The target is an (S)-ureidoglycine aminohydrolase cupin domain-containing protein from Pseudomonadota. The site is made mostly of β-strands and their neighboring loops, and mixes aromatic, aliphatic and charged side chains. The binder is a nanobody, with three variable loops (CDR1, CDR2 and CDR3) on a supporting framework.

Target sequence: MPALHLLADRCQPTDQYRLPAEKRLEGDPLQSLWLDYEDGSGVFAVGHWHSEVGKWRVNYTEEEYCQILEGVSLVTDDQGHATRLGPGSSFVVPRGFQGTWEVLEPTLKRFVVYEAKGG

Starting design: QVQLQESGGGLVQPGGSLRLSCAASGFTVGNFWMSWVRQAPGEGREWVSSIARGSDTTYYADSVKGRFTIARDNVKNTLYLLMDSLKSDDTAVYYCARTRFTGSGYAFKYWGQGTQVTVSS

A model of the two together, with the target as the first chain:
Amino acid sequence: MPALHLLADRCQPTDQYRLPAEKRLEGDPLQSLWLDYEDGSGVFAVGHWHSEVGKWRVNYTEEEYCQILEGVSLVTDDQGHATRLGPGSSFVVPRGFQGTWEVLEPTLKRFVVYEAKGG
Amino acid sequence: QVQLQESGGGLVQPGGSLRLSCAASGFTVGNFWMSWVRQAPGEGREWVSSIARGSDTTYYADSVKGRFTIARDNVKNTLYLLMDSLKSDDTAVYYCARTRFTGSGYAFKYWGQGTQVTVSS
């Protein structure tokens, strides 16, 4: 019988990394990812993500719901349209989104991912 | 329980070939992005290759393009890395990992114990 998974505070991230130089545009931010829940099919995942100040290229292969919990980020699409995101911002990054993510103040984000097979 | 077990490593001369295998249990390997990652002594993790979930699209680090081939056998639930034209800089412990990519980041949450590849004269 499955039980509720509470998304409690975690002290240890699932992974920490720095992006490769070819993706970075500014800084060398340390990034942390907590993969709090992942279903057996791999289609659905929930987690948290944190980054220090920096800027890098993004390319989304999945649908991603995001909520900013702390910090300030600026996300720019491939047509140059920039969106400023701060605590309480809720948004979806659709599959196929390409652009840049800039962290202006260290940012903590909660995310939900849907990634269909074959796509 | 998710488990990954790498095998096929060994000692090989420069220019030689090896085939690494990664037996997976507790999940269907075709449902997840799967990756090979390597780590040489005193260095950080280096991504080597990935194969996409649900398709056979493959991706390679520049350092291994044209020499390494990632493949997956969904019937045997096994991931492979075919390594040709090996060089001394390929010496490392090679890990198989189940991968979650997000547009903002990634995690290699499940790892095997690794298999040692040593390329030396």
């Amino acid at each position: 019988m499955p039980a509720l998974h509470l998304l409690a505070d975690r002290c240890q991230p699932t992974d920490q990394y720095r992006l490769p130089a070819e993706k970075r545009l500014e800084g060398d931010p340390l990034q942390s990812l907590w993969l709090d829940y992942e279903d057996g099919s791999g289609v659905f995942a929930v987690g948290h993500w944190h980054s220090e100040v920096g800027k890098w290229r993004v390319n989304y292969t999945e649908e991603e719901y995001c909520q900013i919990l702390e910090g300030v980020s600026l996300v720019t699409d491939d047509q140059g349209h920039a969106t400023r995101l701060g605590p309480g911002s809720s948004f979806v990054v659709p599959r196929g989104f390409q652009g840049t993510w800039e962290v202006l103040e260290p940012t903590l984000k909660r995310f939900v991912v849907y990634e269909a097979k074959g796509g | 329980q998710v488990q990954l077990q790498e095998s096929g490593g060994g000692l090989v001369q420069p220019g030689g070939s090896l085939r690494l295998s990664c037996a997976a249990s507790g999940f269907t390997v075709g449902n997840f992005w799967m990756s090979w990652v390597r780590q040489a002594p005193g260095e950080g993790r280096e991504w080597v290759s990935s194969i996409a979930r649900g398709s056979d699209t493959t991706y390679y680090a520049d350092s291994v393009k044209g020499r390494f081939t990632i493949a997956r056998d969904n019937v045997k639930n096994t991931l492979y890395l075919l390594m040709d034209s090996l060089k001394s800089d390929d010496t490392a412990v090679y890990y198989c990992a189940r991968t979650r990519f997000t547009g903002s980041g990634y995690a290699f949450k499940y790892w095997g114990q690794g298999t040692q590849v040593t390329v030396s004269s």

Numbering is sequential along each chain and follows no antibody scheme. All structures here are predicted, and effects on binding are computed from them rather than measured. Each trial makes one substitution in the working design, the best binder so far, and is compared with it.

## Trial 1: T102Y

T102 in CDR3, which lightly touches target L33, E62, E64 and V113, becomes tyrosine. The modelled interaction gets much weaker. No reliable binding pose emerges, perhaps because a large ring cannot fit where the small threonine sits.

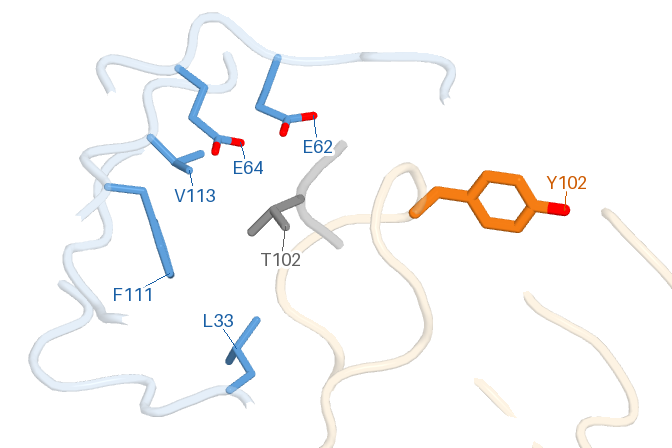
T102Y laid onto the earlier pose, with the old side chain gray, the new one orange, and target L33, E62, E64, F111 and V113 blue. These views use one predicted model apiece and draw its polar contacts as dashes; the description keeps to bonds found in a majority of the models.

## Trial 2: Y106L

Leucine replaces Y106, a CDR3 residue that rests against target Y17. The variant comes out far behind in the prediction. Its placement on the target is uncertain, suggesting that a branched aliphatic side chain cannot stand in for the flat ring.

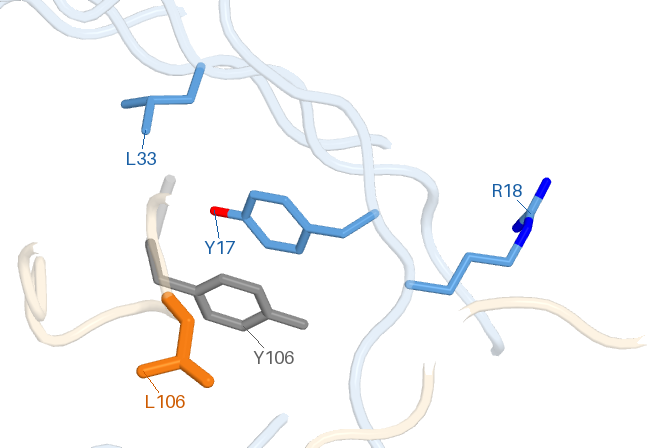
Y106L with target Y17, R18 and L33.

## Trial 3: G103P

G103 in CDR3 hydrogen-bonds through its backbone to target E62. Proline here is computed to be strongly unfavorable, and the model finds no convincing complex. Proline lacks a backbone NH and restricts backbone angles, either of which could disrupt this part of the loop.

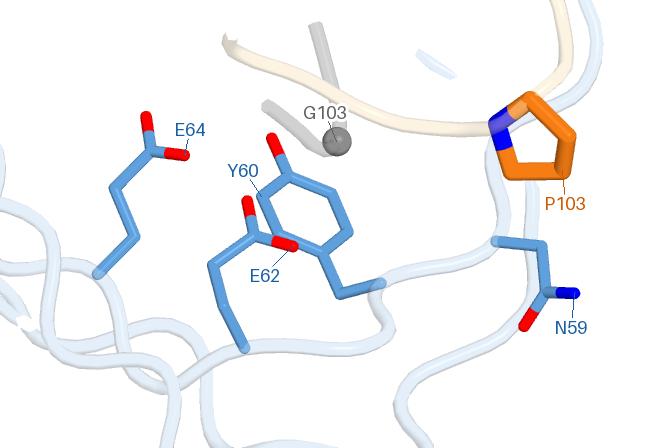
G103P laid onto the earlier pose, with target N59, Y60, E62 and E64.

## Trial 4: F32T

In CDR1, F32 lies against target loop residues S41 and G42. Changing it to threonine is expected to hurt binding badly. The pose becomes uncertain, possibly because this design depends on the broad ring to cover that loop.

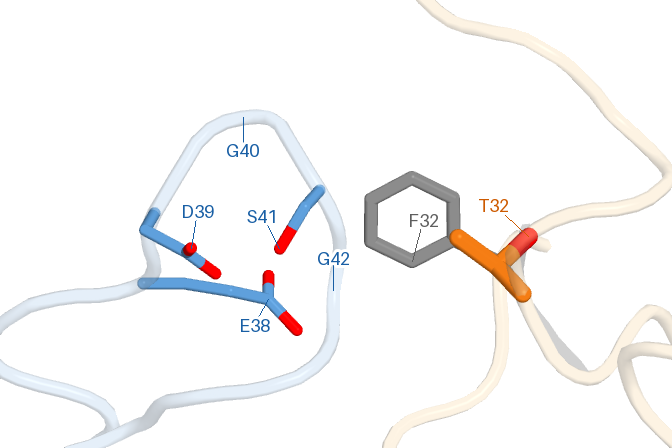
F32T laid onto the earlier pose, beside target E38 through G42.

## Trial 5: W33R

Arginine takes the place of CDR1 residue W33, which hydrogen-bonds to target E115. The prediction puts this variant far behind, with no dependable pose. Although arginine can pair with glutamate, its flexible chain may be a poor replacement for a rigid ring that holds its hydrogen-bond donor in place.

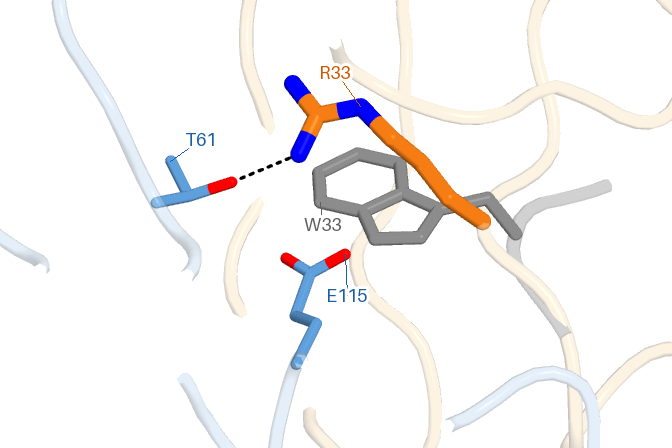
W33R with target T61 and E115.

## Trial 6: F32A

F32, the CDR1 contact with target S41 and G42, now becomes alanine. The modelled interaction is far weaker, and the binder cannot be placed with confidence. As with threonine, the likely cause is the lost ring surface.

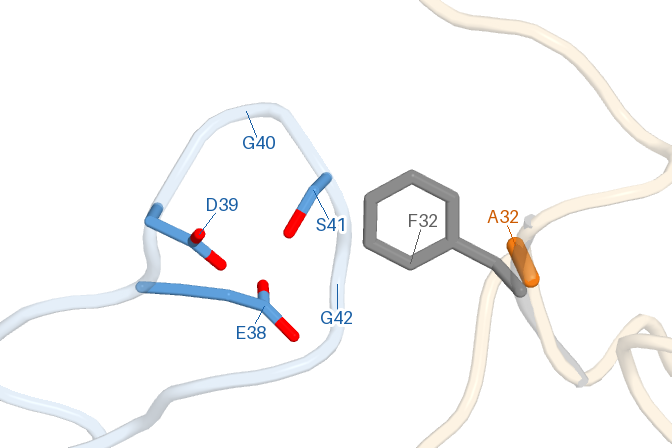
F32A laid onto the earlier pose, beside target E38 through G42.

## Trial 7: F101K

F101 in CDR3 grazes target E62 and E115, and is changed to lysine. The modelled interaction gets stronger, and F101K enters the working design.

K101 forms a salt bridge with target E62 and a hydrogen bond to the backbone of target N59. A positive amine probably suits this acidic patch better than a nonpolar ring. Elsewhere, binder W33 gains contact with target T61, while binder R100 meets target L33 and gives up its salt bridge to target E115.

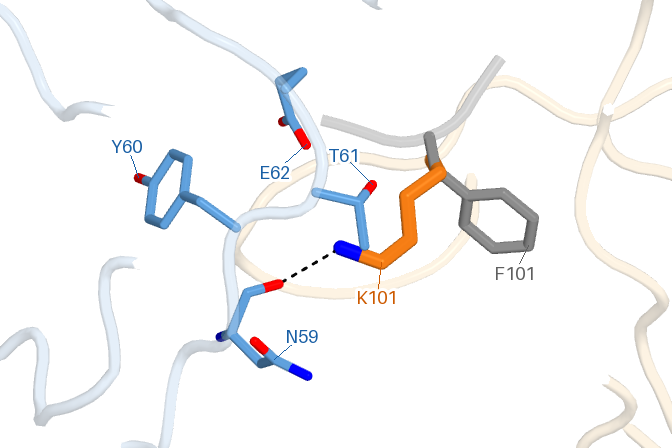
F101K with target N59, Y60, T61 and E62.

## Trial 8: Y106F

Y106 in CDR3 now only brushes target Y17. Removing its hydroxyl to give phenylalanine leaves predicted binding about level, so tyrosine stays. F106 makes slight contact with target D15 and Y17, and the hydroxyl appears dispensable when the ring remains.

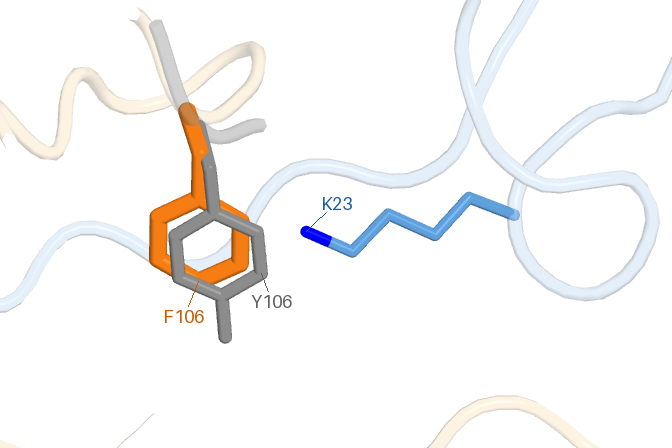
Y106F with target K23.

## Trial 9: F32Y

This substitution adds a hydroxyl to F32 in CDR1, which rests on target G42. It is computed to be roughly neutral and is not kept. Y32 covers the same glycine, so either ring seems to serve.

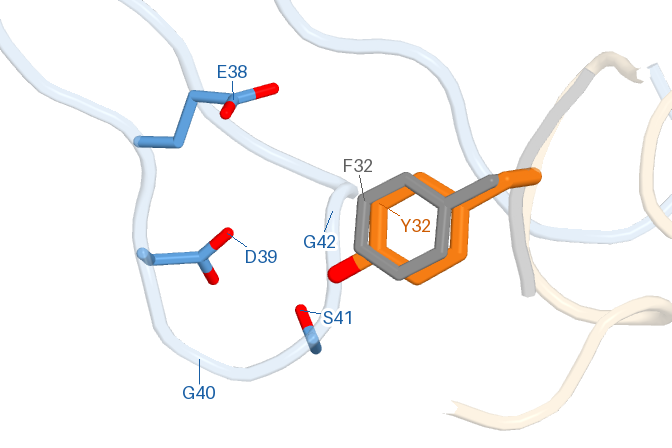
F32Y beside target E38 through G42.

## Trial 10: W33Y

W33 in CDR1, now lying against target T61 as well as hydrogen-bonding to target E115, becomes tyrosine. The variant falls behind in the prediction. Y33 touches E115 but has neither the hydrogen bond nor the T61 contact. Tryptophan's larger ring system probably lets it do both jobs at once.

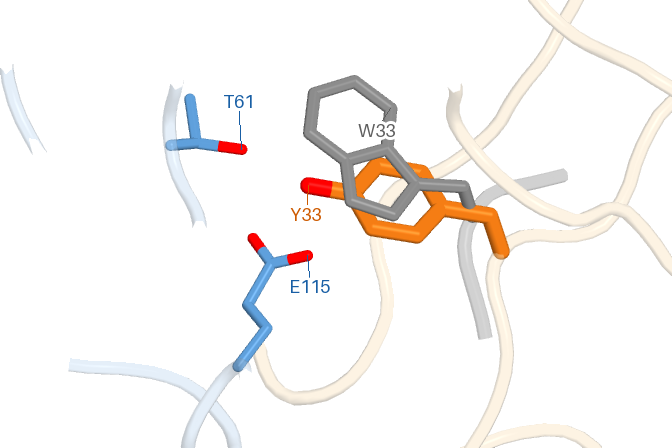
W33Y with target T61 and E115.

## Trial 11: R98N

Asparagine replaces R98, a CDR3 residue that forms a salt bridge with target E38. The modelled interaction holds steady, and the working design keeps arginine. N98 has no lasting target contact, but binder K109 leaves target T14, meets target L35 and pairs with E38. That replacement salt bridge may offset the loss.

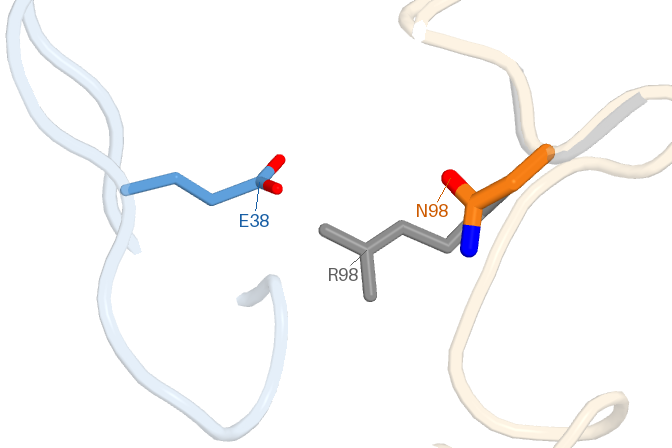
R98N with target E38.

## Trial 12: G103N

G103 in CDR3, with its backbone hydrogen bond to target E62, becomes asparagine. The substitution is computed to be favorable and is carried forward.

N103 nestles against target W49, Y60 and W101, hydrogen-bonds to target W49 and K109, and makes a backbone hydrogen bond to target W56. Its small amide appears to fill an aromatic pocket while satisfying the polar groups there. Binder T102 also gains packing and a hydrogen bond with target Y17, and binder F32 reaches target E38.

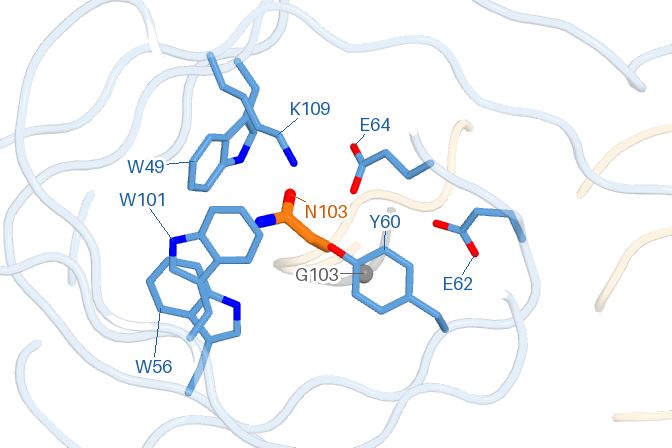
G103N with target W49, W56, Y60, E62, E64, W101 and K109.

## Trial 13: N31S

N31 in CDR1 touches target S41 and hydrogen-bonds to target K117. Shortening it to serine makes little difference to the prediction, so asparagine remains. S31 only skims target S41 and G42, suggesting that the bond to K117 contributes little.

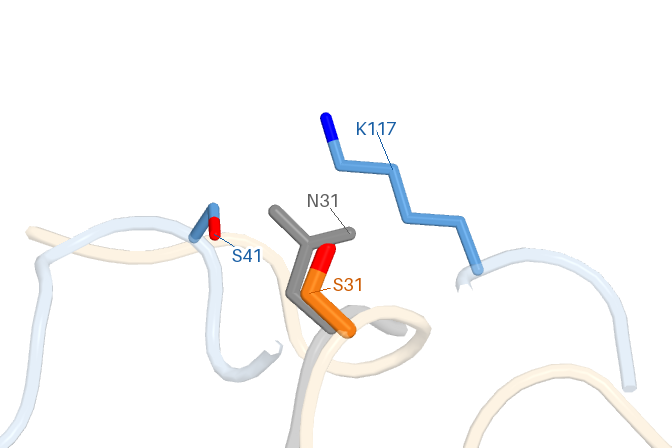
N31S with target S41 and K117.

## Trial 14: R100K

R100 in CDR3 lies across target L33 and L35 and forms a salt bridge with target E38. Lysine comes out about even in the prediction and is not adopted. K100 keeps the leucine contacts without the salt bridge, while binder S104 gains contact with target W49. The long hydrocarbon stem may matter more here than the charge pair.

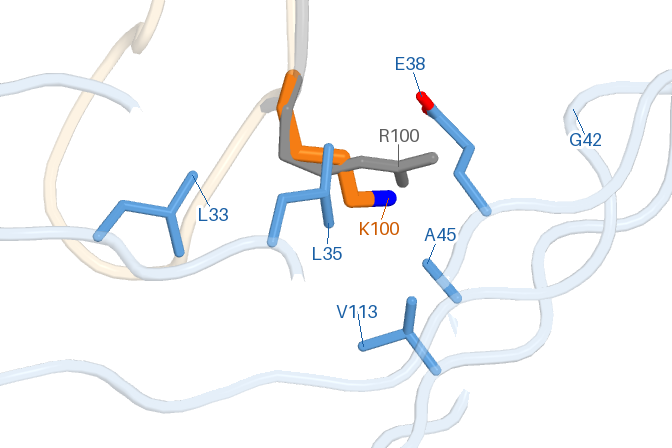
R100K with target L33, L35, E38, G42, A45 and V113.

## Trial 15: F32T

Threonine again replaces F32 in CDR1, whose ring now contacts target E38 and G42. This time the modelled interaction is essentially unchanged, and phenylalanine stays.

T32 just reaches target S41. Binder N31, W33 and W47 gain packing against target K117, E115 and P20, respectively, while binder R53 loses hydrogen bonds to the backbone of target E115 and A116. The contrast with trial 4 suggests that K101 and N103 now anchor the binder well enough to tolerate losing the ring.

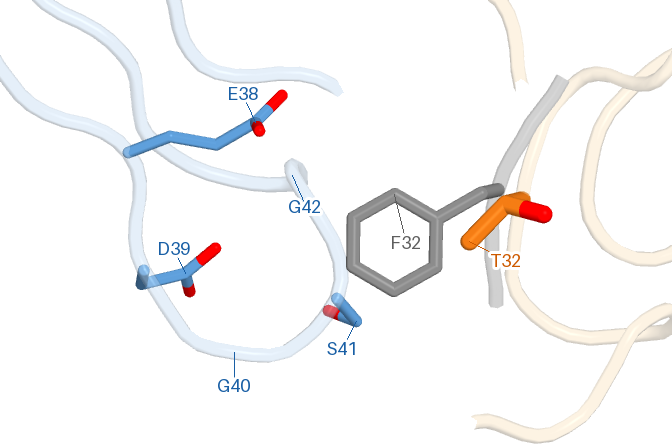
F32T beside target E38 through G42.

## Trial 16: Y106M

Y106 in CDR3, in light contact with target D15 and Y17, becomes methionine. This is expected to hurt binding. M106 touches the same residues just as lightly, so the contacts do not explain the result. Together with the leucine and phenylalanine variants, it points to a need for an aromatic ring, perhaps to support the loop's shape.

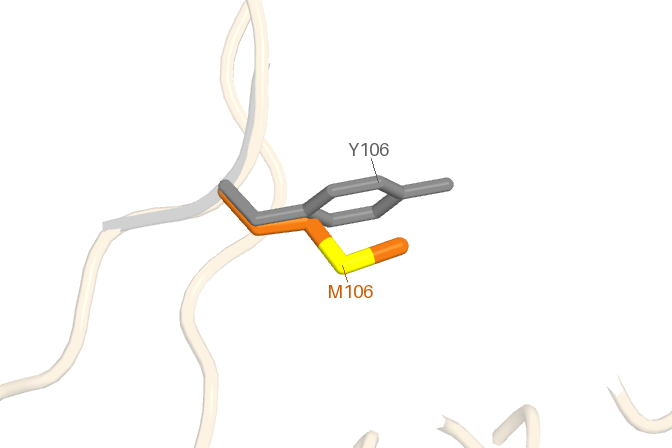
Y106M, with no target residue near enough to be drawn.

## Trial 17: F108L

Leucine replaces F108 in CDR3, whose backbone hydrogen-bonds to target D15. The variant comes out ahead in the prediction and becomes the working design.

L108 keeps that bond, so its own contacts offer no explanation. Binder framework residues W47 and D62 gain contact with target P20 and E22, respectively, and binder K109 with target L35. Binder R45 loses its hydrogen bond to the backbone of target Q16, and binder T102 and A107 lose packing against target Y17 and D15, respectively. The smaller side chain may let the whole binder settle differently.

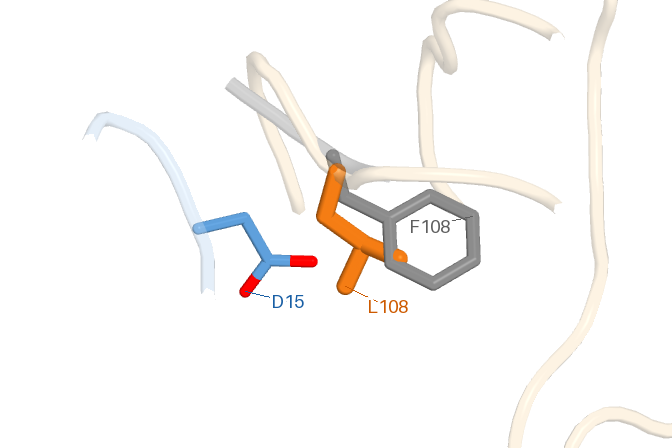
F108L with target D15.

## Trial 18: N103D

N103 in CDR3 sits among target W49, Y60 and W101 and hydrogen-bonds to target W49 and K109. With aspartate in its place, the modelled interaction gets weaker.

D103 keeps the backbone bond to target W56, hydrogen-bonds to target Y60 and forms a salt bridge with target K109. However, it loses the W49 and W101 contacts and brings a negative charge close to target E64. Repulsion and the cost of burying a charge probably outweigh the new salt bridge.

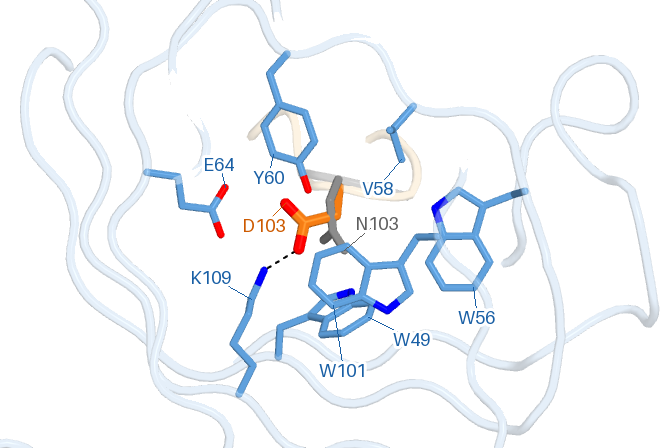
N103D with target W49, W56, V58, Y60, E64, W101 and K109.

## Trial 19: G54Y

G54 in CDR2, which grazes target K117, G118 and G119, becomes tyrosine. The computed effect is negligible, and glycine is retained. Y54 rests against target V43 and K117. Binder R53 trades its hydrogen bonds to the target backbone for a salt bridge with target E115, and binder R100 gains bonds to target G42 and E62. The gains and losses appear to cancel.

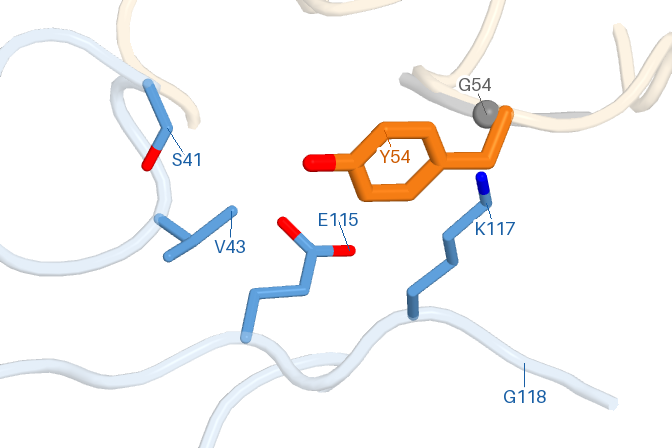
G54Y with target S41, V43, E115, K117 and G118.

## The final design

The best design overall carries F101K, G103N and F108L. Its modelled interaction is far stronger than that of the starting design, and its interface is predicted with confidence.

Final sequence: QVQLQESGGGLVQPGGSLRLSCAASGFTVGNFWMSWVRQAPGEGREWVSSIARGSDTTYYADSVKGRFTIARDNVKNTLYLLMDSLKSDDTAVYYCARTRKTNSGYALKYWGQGTQVTVSS

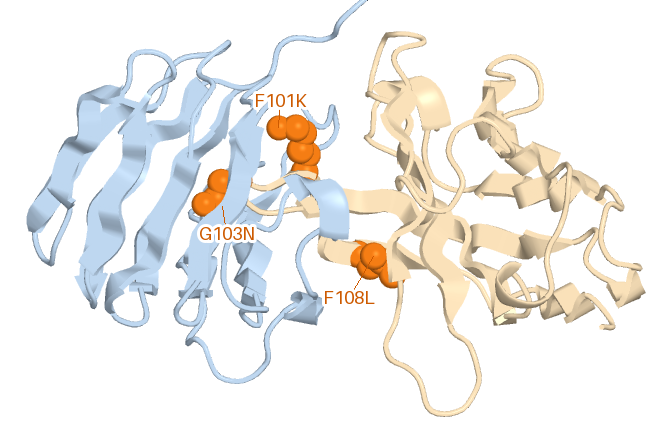
The whole final complex, with the target pale blue, the binder pale orange and the side chains that differ from the start as orange spheres.

## What this target wants

The predictions favor an interface led by CDR3. Binder position 101 suits a lysine that pairs with target E62, and position 103 a neutral amide in the pocket formed by target W49, Y60, W101 and K109. Between them, a small threonine at 102 fits against target Y17 and L33. An aromatic ring is preferred at binder position 106, and leucine over phenylalanine at 108, though both effects may be indirect.

In CDR1, the models favor tryptophan at 33, spanning target T61 and E115. A ring at 32 matters greatly in the starting design but little once binder K101 and N103 are present. Binder R45, R53 and S104 also make polar contacts, although no trial tests them. N31S, G54Y, R98N and R100K are each tolerated singly, with no predicted benefit.

The predictions argue against a bulky ring at binder position 102, proline or a negative charge at 103, leucine or methionine at 106, and arginine or tyrosine at 33. They favor added charge only where the surroundings suit it, as with lysine at 101 reaching into the target's acidic patch.